The binder covers a patch on a DUF1820 family protein from Pseudomonadota where nonpolar side chains from strands and a helix lie alongside loops bearing a tryptophan and a tyrosine. It is a minibinder of 66 residues, folded into three helices.

Target sequence: MPTKDKTFRVVFHSRGKIYELYAHHVTQADLWGFVEVGELIFGERTAVLVDPGEERLKSEFSGVKYTYVPLHTIIRIDEVEKVGTNKITSASDKGGNVTPFPTPMYPPAK

Starting binder sequence: DKEFEKYPIVSQLTIKSFLKFWEKNRGDRKLVMRGFNRVVYLLSLHLSEKDLKEITDKIYKRVFLN

Structure prediction before any mutation:
């Protein structure tokens, strides 16, 4: 299937790192609590300066059709106009912890 | 449902994932309630307090009051 596929940027925490991946396929997974991410997009231009992180990611995801990302690890998902550089960086989330908001109390189910 | 399209994409996927879970487990109210409470938590990571209350109330009514 050619063309007109939407492009998504998925940003998430994994194993002390922050991943930023570009993909054409992002949907809810049949596995509850996960997002299914596939059709990962990597730069193929070796004549352009390549981010060492992108080469590492290309190797890590080599042969991966789908990767499943837990919803609670997702920082954001954006639909984007252009593919950017895939990134992996060390997570240093010192002030980003979410203070629990008051959750609406609903009657417990019996 | 078109009305949650105004929320962040991660929130839309969270809602869709829960509704699919609910469809598969409609007869198990305790399980669905636990899933709903988890969905409220997951949505709270990305939504304002106002938007969170708005959408969680709609989901609750749809799932438990119908």
């Amino acid at each position: 299937m050619p063309t007109k596929d939407k492009t998504f940027r998925v940003v998430f925490h994994s194993r002390g790192k922050i991943y930023e991946l570009y993909a054409h396929h992002v949907t809810q997974a049949d596995l509850w609590g996960f997002v299914e991410v596939g059709e990962l997009i990597f730069g193929e231009r070796t004549a352009v300066l390549v981010d060492p992180g992108e080469e590492r990611l290309k190797s890590e995801f080599s042969g991966v059709k789908y990767t499943y990302v837990p919803l609670h690890t997702i920082i954001r998902i954006d639909e984007v106009e252009k593919v950017g550089t895939n990134k992996i960086t060390s997570a240093s989330d010192k002030g980003g912890n979410v203070t629990p908001f008051p959750t609406p109390m609903y009657p417990p189910a019996k | 449902d078109k009305e949650f399209e105004k929320y962040p994409i991660v929130s839309q996927l969270t809602i869709k994932s829960f509704l699919k879970f609910w469809e598969k487990n409609r007869g198990d109210r305790k399980l669905v309630m636990r899933g709903f409470n988890r969905v409220v938590y997951l949505l709270s990571l990305h939504l304002s307090e106002k938007d969170l209350k708005e959408i969680t109330d709609k989901i609750y009514k749809r799932v438990f009051l119908n």

Binder helix 1 lies against the target's strands and reaches target Trp32. Helix 2 meets target Leu71, His72 and Ile74, and helices 2 and 3 both touch target Tyr106. All structures and binding effects here are model predictions, so experiments might show otherwise. Each mutant of the binder is made from, and compared with, the best design so far, called the incumbent.

Leu13→Asn + Phe36→Ile comes out far behind in the prediction. Binder Leu13 rests on target Thr27 and Val35, and binder Phe36 on target Tyr106, but the mutant cannot be placed reliably. A polar amide probably suits the strand surface poorly, although the two mutations cannot be judged separately.

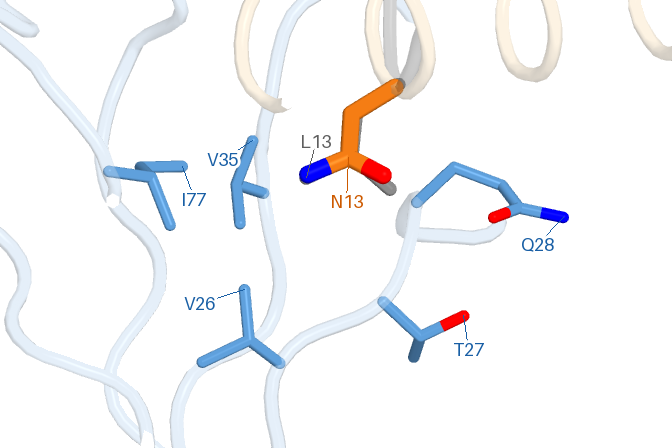
Leu13→Asn laid onto the incumbent's pose near target Thr27 and Val35, with the old side chain gray, the new one orange and target residues blue. Dashes in these pictures mark polar contacts in a single prediction; some don't hold up in repeat predictions, and the text doesn't count them.

Thr56→Ser leaves computed binding about the same, and the incumbent stays. The threonine hydrogen-bonds to target Tyr106; the serine lies against that residue and makes a backbone hydrogen bond to it, so threonine's methyl group seems dispensable.

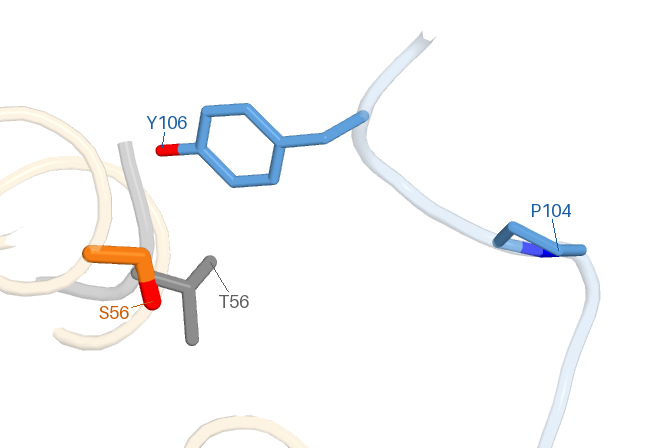
Thr56→Ser beside target Pro104 and Tyr106.

Ser17→Thr is predicted to weaken binding. Both side chains touch target Trp32, so the contacts do not explain the loss. Threonine's branched shape may fit this helical site less comfortably.

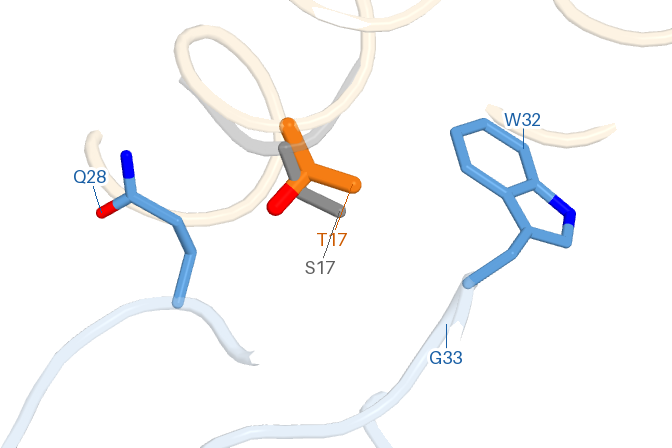
Ser17→Thr with target Gln28, Trp32 and Gly33.

With Tyr60→Ala, computed binding holds level, and the mutation is not kept. The binder's ring leans on target Tyr106, whereas alanine makes no lasting contact, suggesting that this aromatic pairing contributes little.

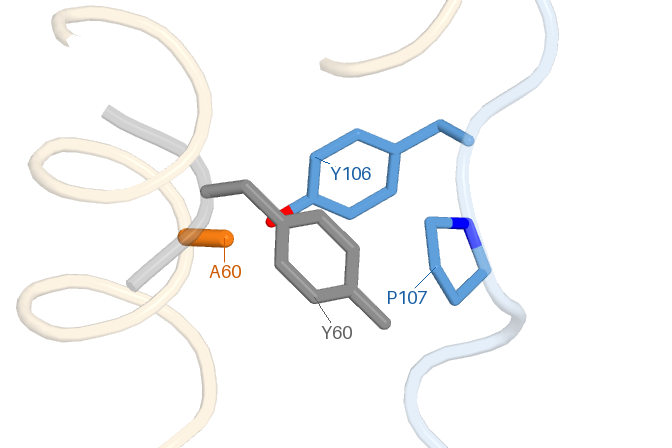
Tyr60→Ala near target Tyr106 and Pro107.

Val40→Glu + Leu42→Ala sends computed binding sharply down. Binder Leu42 sits against target Leu71 and His72, while binder Val40 has no stable target partner; the mutant has no dependable binding pose. Alanine would remove much of the nonpolar packing, and glutamate might disturb the binder's own fold.

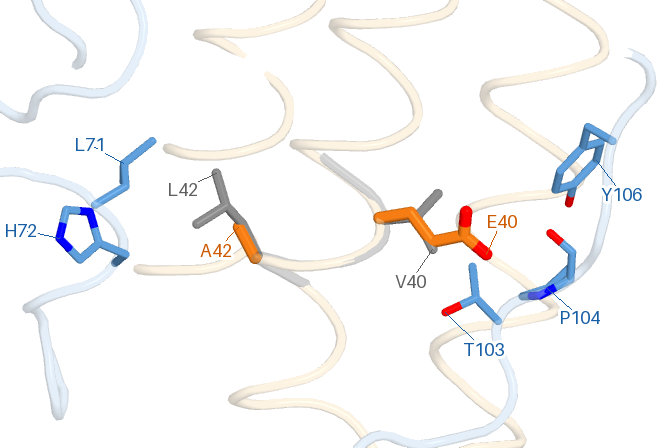
Val40→Glu + Leu42→Ala laid onto the incumbent's pose, with target Leu71, His72 and Tyr106.

Phe36→Asp + Leu42→Glu is predicted to weaken binding greatly. Carboxylates replace the side chains that meet target Tyr106, Leu71 and His72, and the mutant's placement becomes uncertain. The cost of stripping water from charged groups is a plausible cause.

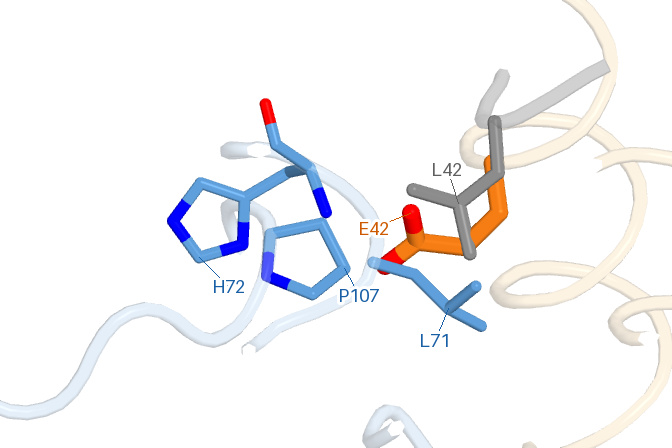
Leu42→Glu with target Leu71, His72 and Pro107.

Arg38→Tyr comes out ahead in the prediction and becomes the incumbent. The arginine only grazes target His72, but the tyrosine settles against target Trp32, and binder Val39 now touches that tryptophan too. A tryptophan's broad ring system suits aromatic and aliphatic neighbours, so the gain probably comes from helix 2 joining helix 1 in enclosing it.

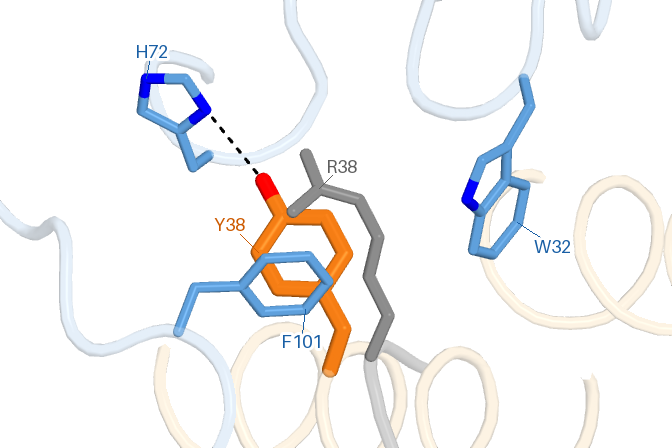
Arg38→Tyr among target Trp32, His72 and Phe101.

For Val10→Ile + Phe36→Leu, computed binding goes down. Binder Val10 touches target Ile74 and Ile77, yet the larger isoleucine keeps only Ile74. The leucine also loses the phenylalanine's contact with target Tyr106. Either change could be responsible, and staying hydrophobic evidently does not guarantee the same fit.

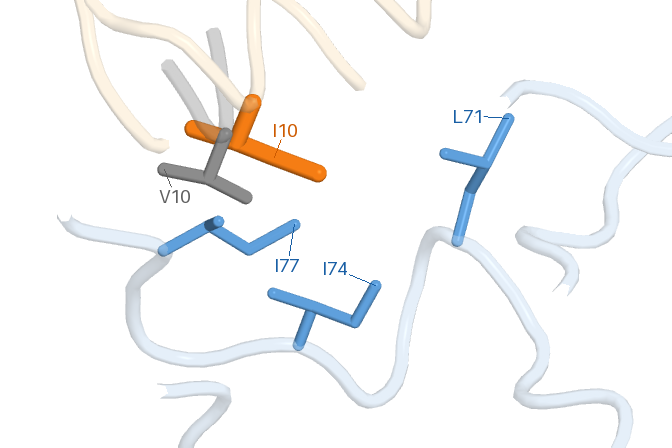
Val10→Ile near target Leu71, Ile74 and Ile77.

Phe21→Lys + Thr56→Val falls behind in the prediction. Lysine still reaches target Trp32, but offers a flexible, charged chain in place of a ring. Valine lacks the hydroxyl that bonds to target Tyr106, and binder Phe36 and Tyr60 also part from that residue. Poorer covering of the tryptophan may matter, though neither mutation is tested alone.

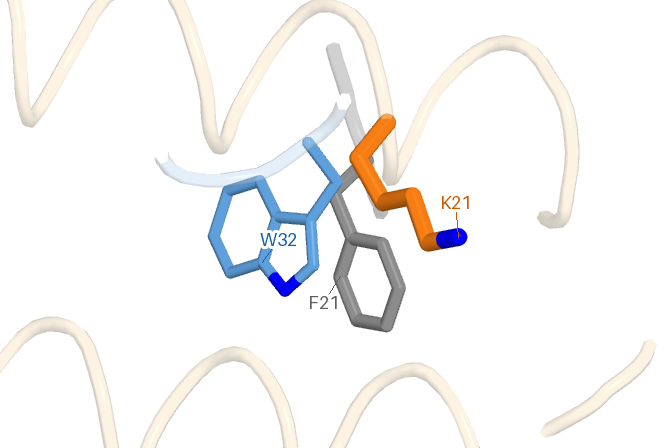
Phe21→Lys beside target Trp32.

Ser17→Asn + Tyr38→Arg lowers computed binding. The asparagine hydrogen-bonds to the backbone of target Ala29, Leu31 and Gly33 and touches target Trp32 and Leu71. The restored arginine meets target Trp32 and bonds to target His72. Undoing the earlier tyrosine gain is a likely cause, and new hydrogen bonds need not compensate, since they replace bonds to water.

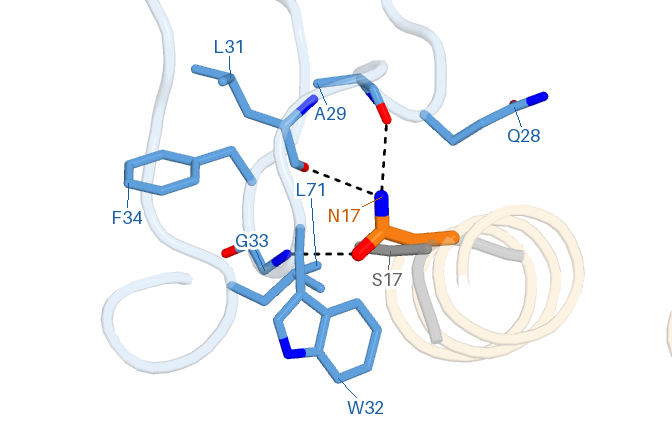
Ser17→Asn with target Ala29, Leu31, Trp32, Gly33 and Leu71.

Ser17→Asn + Leu42→Glu is predicted to weaken binding. The asparagine bonds to the backbone of target Ala29 and Gly33, while the glutamate stays against target Leu71 and His72 and bonds to the latter's backbone. The contacts alone do not explain the decline, but partly burying polar groups may cost more than these bonds return.

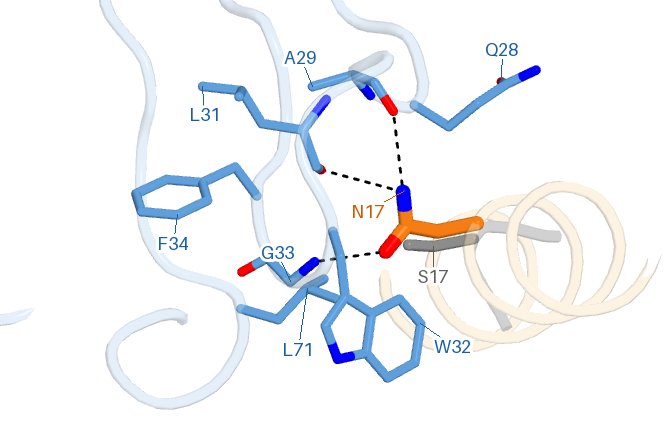
Ser17→Asn near target Ala29, Trp32 and Gly33.

With Leu42→Pro, computed binding drops steeply. Proline still touches target Leu71 and His72, but binder Ser17 loses contact with target Trp32. Because proline cannot donate a backbone hydrogen bond, it probably distorts helix 2 and shifts the wider interface.

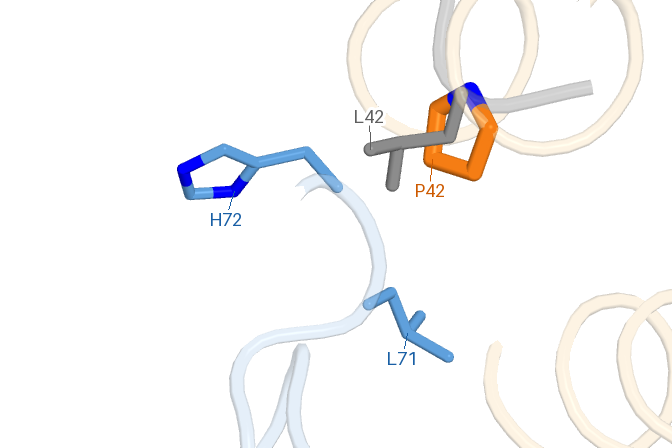
Leu42→Pro beside target Leu71 and His72.

Asn37→Gly makes no clear difference to predicted binding, so the incumbent stands. The asparagine merely brushes target Pro104 and Tyr106, and glycine has no persistent contact, so there appears to be little to lose.

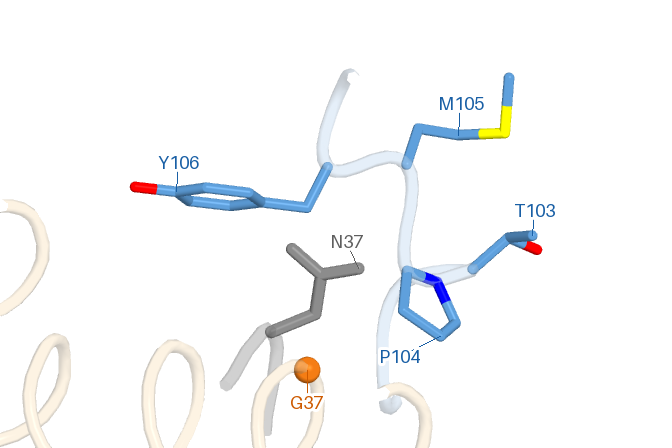
Asn37→Gly alongside target Thr103 through Tyr106.

His46→Ile + Phe64→Ile lands far behind in the prediction. Binder His46 hydrogen-bonds to the backbone of target Ile74 and rests on target Ile75, whereas binder Phe64 hardly reaches target Ala109. No trustworthy pose emerges for the mutant. Isoleucine's side chain cannot replace the histidine's bond, a plausible cause, though losing the phenylalanine could also affect the binder's fold.

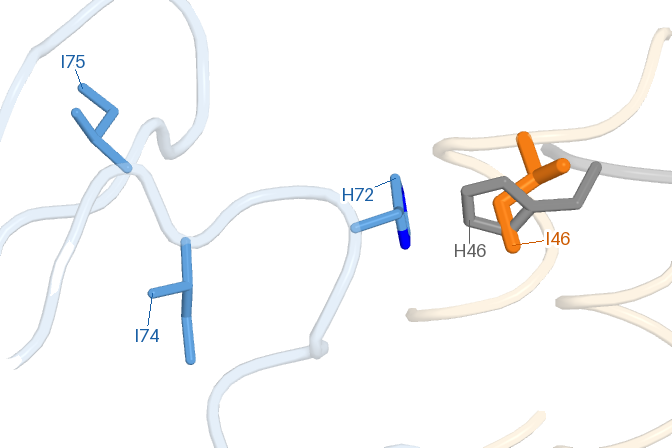
His46→Ile with target His72, Ile74 and Ile75.

Thr56→Ser, now tried in the binder carrying Tyr38, comes out level in the prediction and is not adopted. Serine touches target Tyr106 without the hydrogen bond, and binder Leu45 gains a contact with target Thr99. That bond therefore seems inessential.

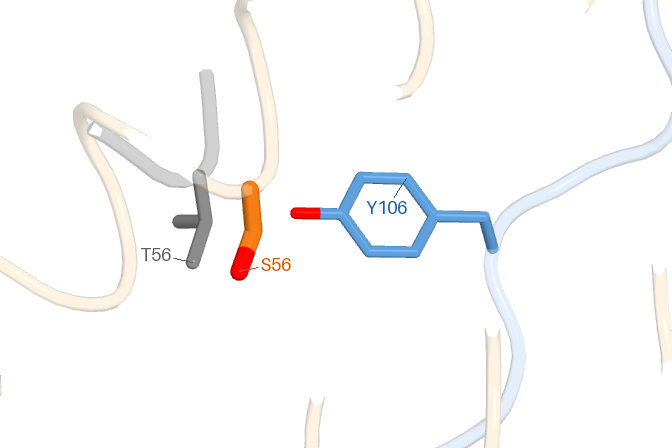
Thr56→Ser next to target Tyr106.

His46→Ile + Asp57→Val is predicted to weaken binding severely. The original side chains hydrogen-bond to the target's Ile74 backbone and Tyr106, respectively, and the mutant cannot be positioned with confidence. Both mutants lacking binder His46 fare badly, which implicates the histidine without isolating it.

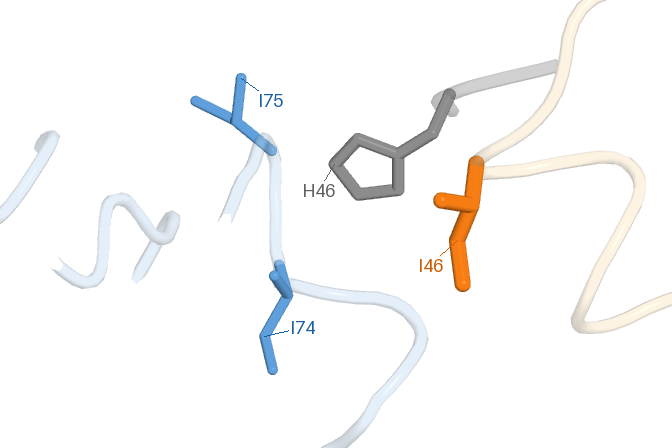
His46→Ile beside target Ile74 and Ile75.

After Arg34→Ala, computed binding is essentially unchanged, and the incumbent remains. Neither side chain holds a contact with the target, which fits the result. Binder Tyr60 picks up target Pro107 to no evident benefit.

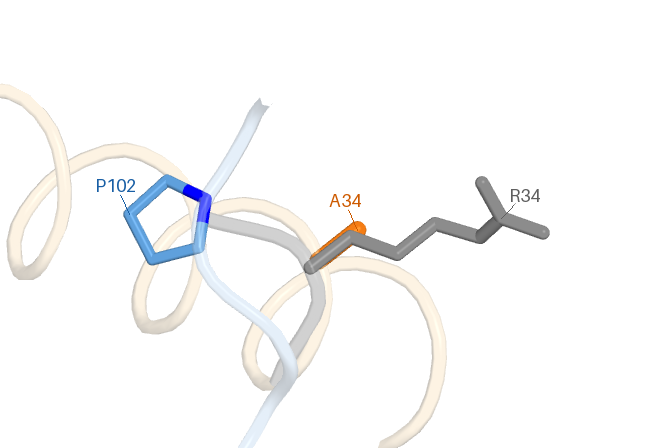
Arg34→Ala near target Pro102.

Asn37→Gly + Val39→Met is predicted to strengthen binding, and both mutations are kept. Glycine only skims target Tyr106, while methionine takes over valine's contact with target Trp32. Since the glycine alone is neutral in the same incumbent, methionine probably supplies the gain, perhaps because its longer, flexible chain fits the ring more closely. Binder Phe36 and Tyr60 lose their contacts with target Tyr106 without cancelling the improvement.

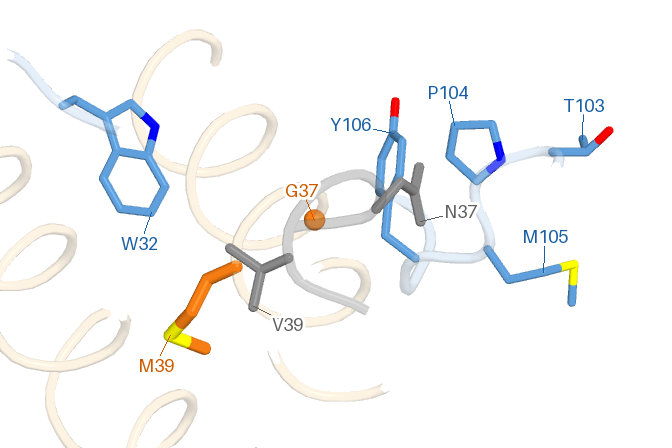
Asn37→Gly + Val39→Met with target Trp32, Pro104 and Tyr106.

The best design overall carries Asn37→Gly + Arg38→Tyr + Val39→Met. It comes out far ahead of the starting binder in the prediction, with a confidently modelled interface.

Final binder sequence: DKEFEKYPIVSQLTIKSFLKFWEKNRGDRKLVMRGFGYMVYLLSLHLSEKDLKEITDKIYKRVFLN

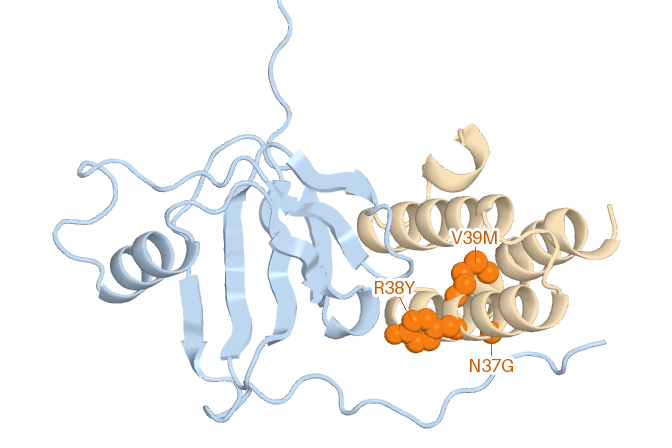
The final complex, with the target pale blue, the binder pale orange and the side chains that differ from the start as orange spheres.

The predictions favor a binder that surrounds target Trp32 with aromatic and flexible nonpolar side chains: Phe18 and Phe21 from helix 1, and Tyr38 and Met39 from helix 2. Beside them, a small serine suits binder position 17 and, in the final model, bonds to the backbone of target Gly33. Binder Ile9, Val10 and Leu13 provide a hydrophobic face for the target's strands. Leucine is favored at binder position 42, against target Leu71 and His72, as is a hydrogen-bonding histidine at position 46, facing the backbone of target Ile74, though much of this evidence comes from paired mutations. Binder Lys20 forms a salt bridge with target Asp30, and binder Tyr41 lies on target Phe101 and Pro102, but neither is tested by mutation.

The predictions disfavor proline at binder position 42, threonine at 17, and combinations that put polar or charged groups into the nonpolar contacts, even when hydrogen bonds are gained. Binder positions 34, 37, 56 and 60 each tolerate a smaller side chain, suggesting that predicted binding depends less on holding target Tyr106 than on a close fit around target Trp32.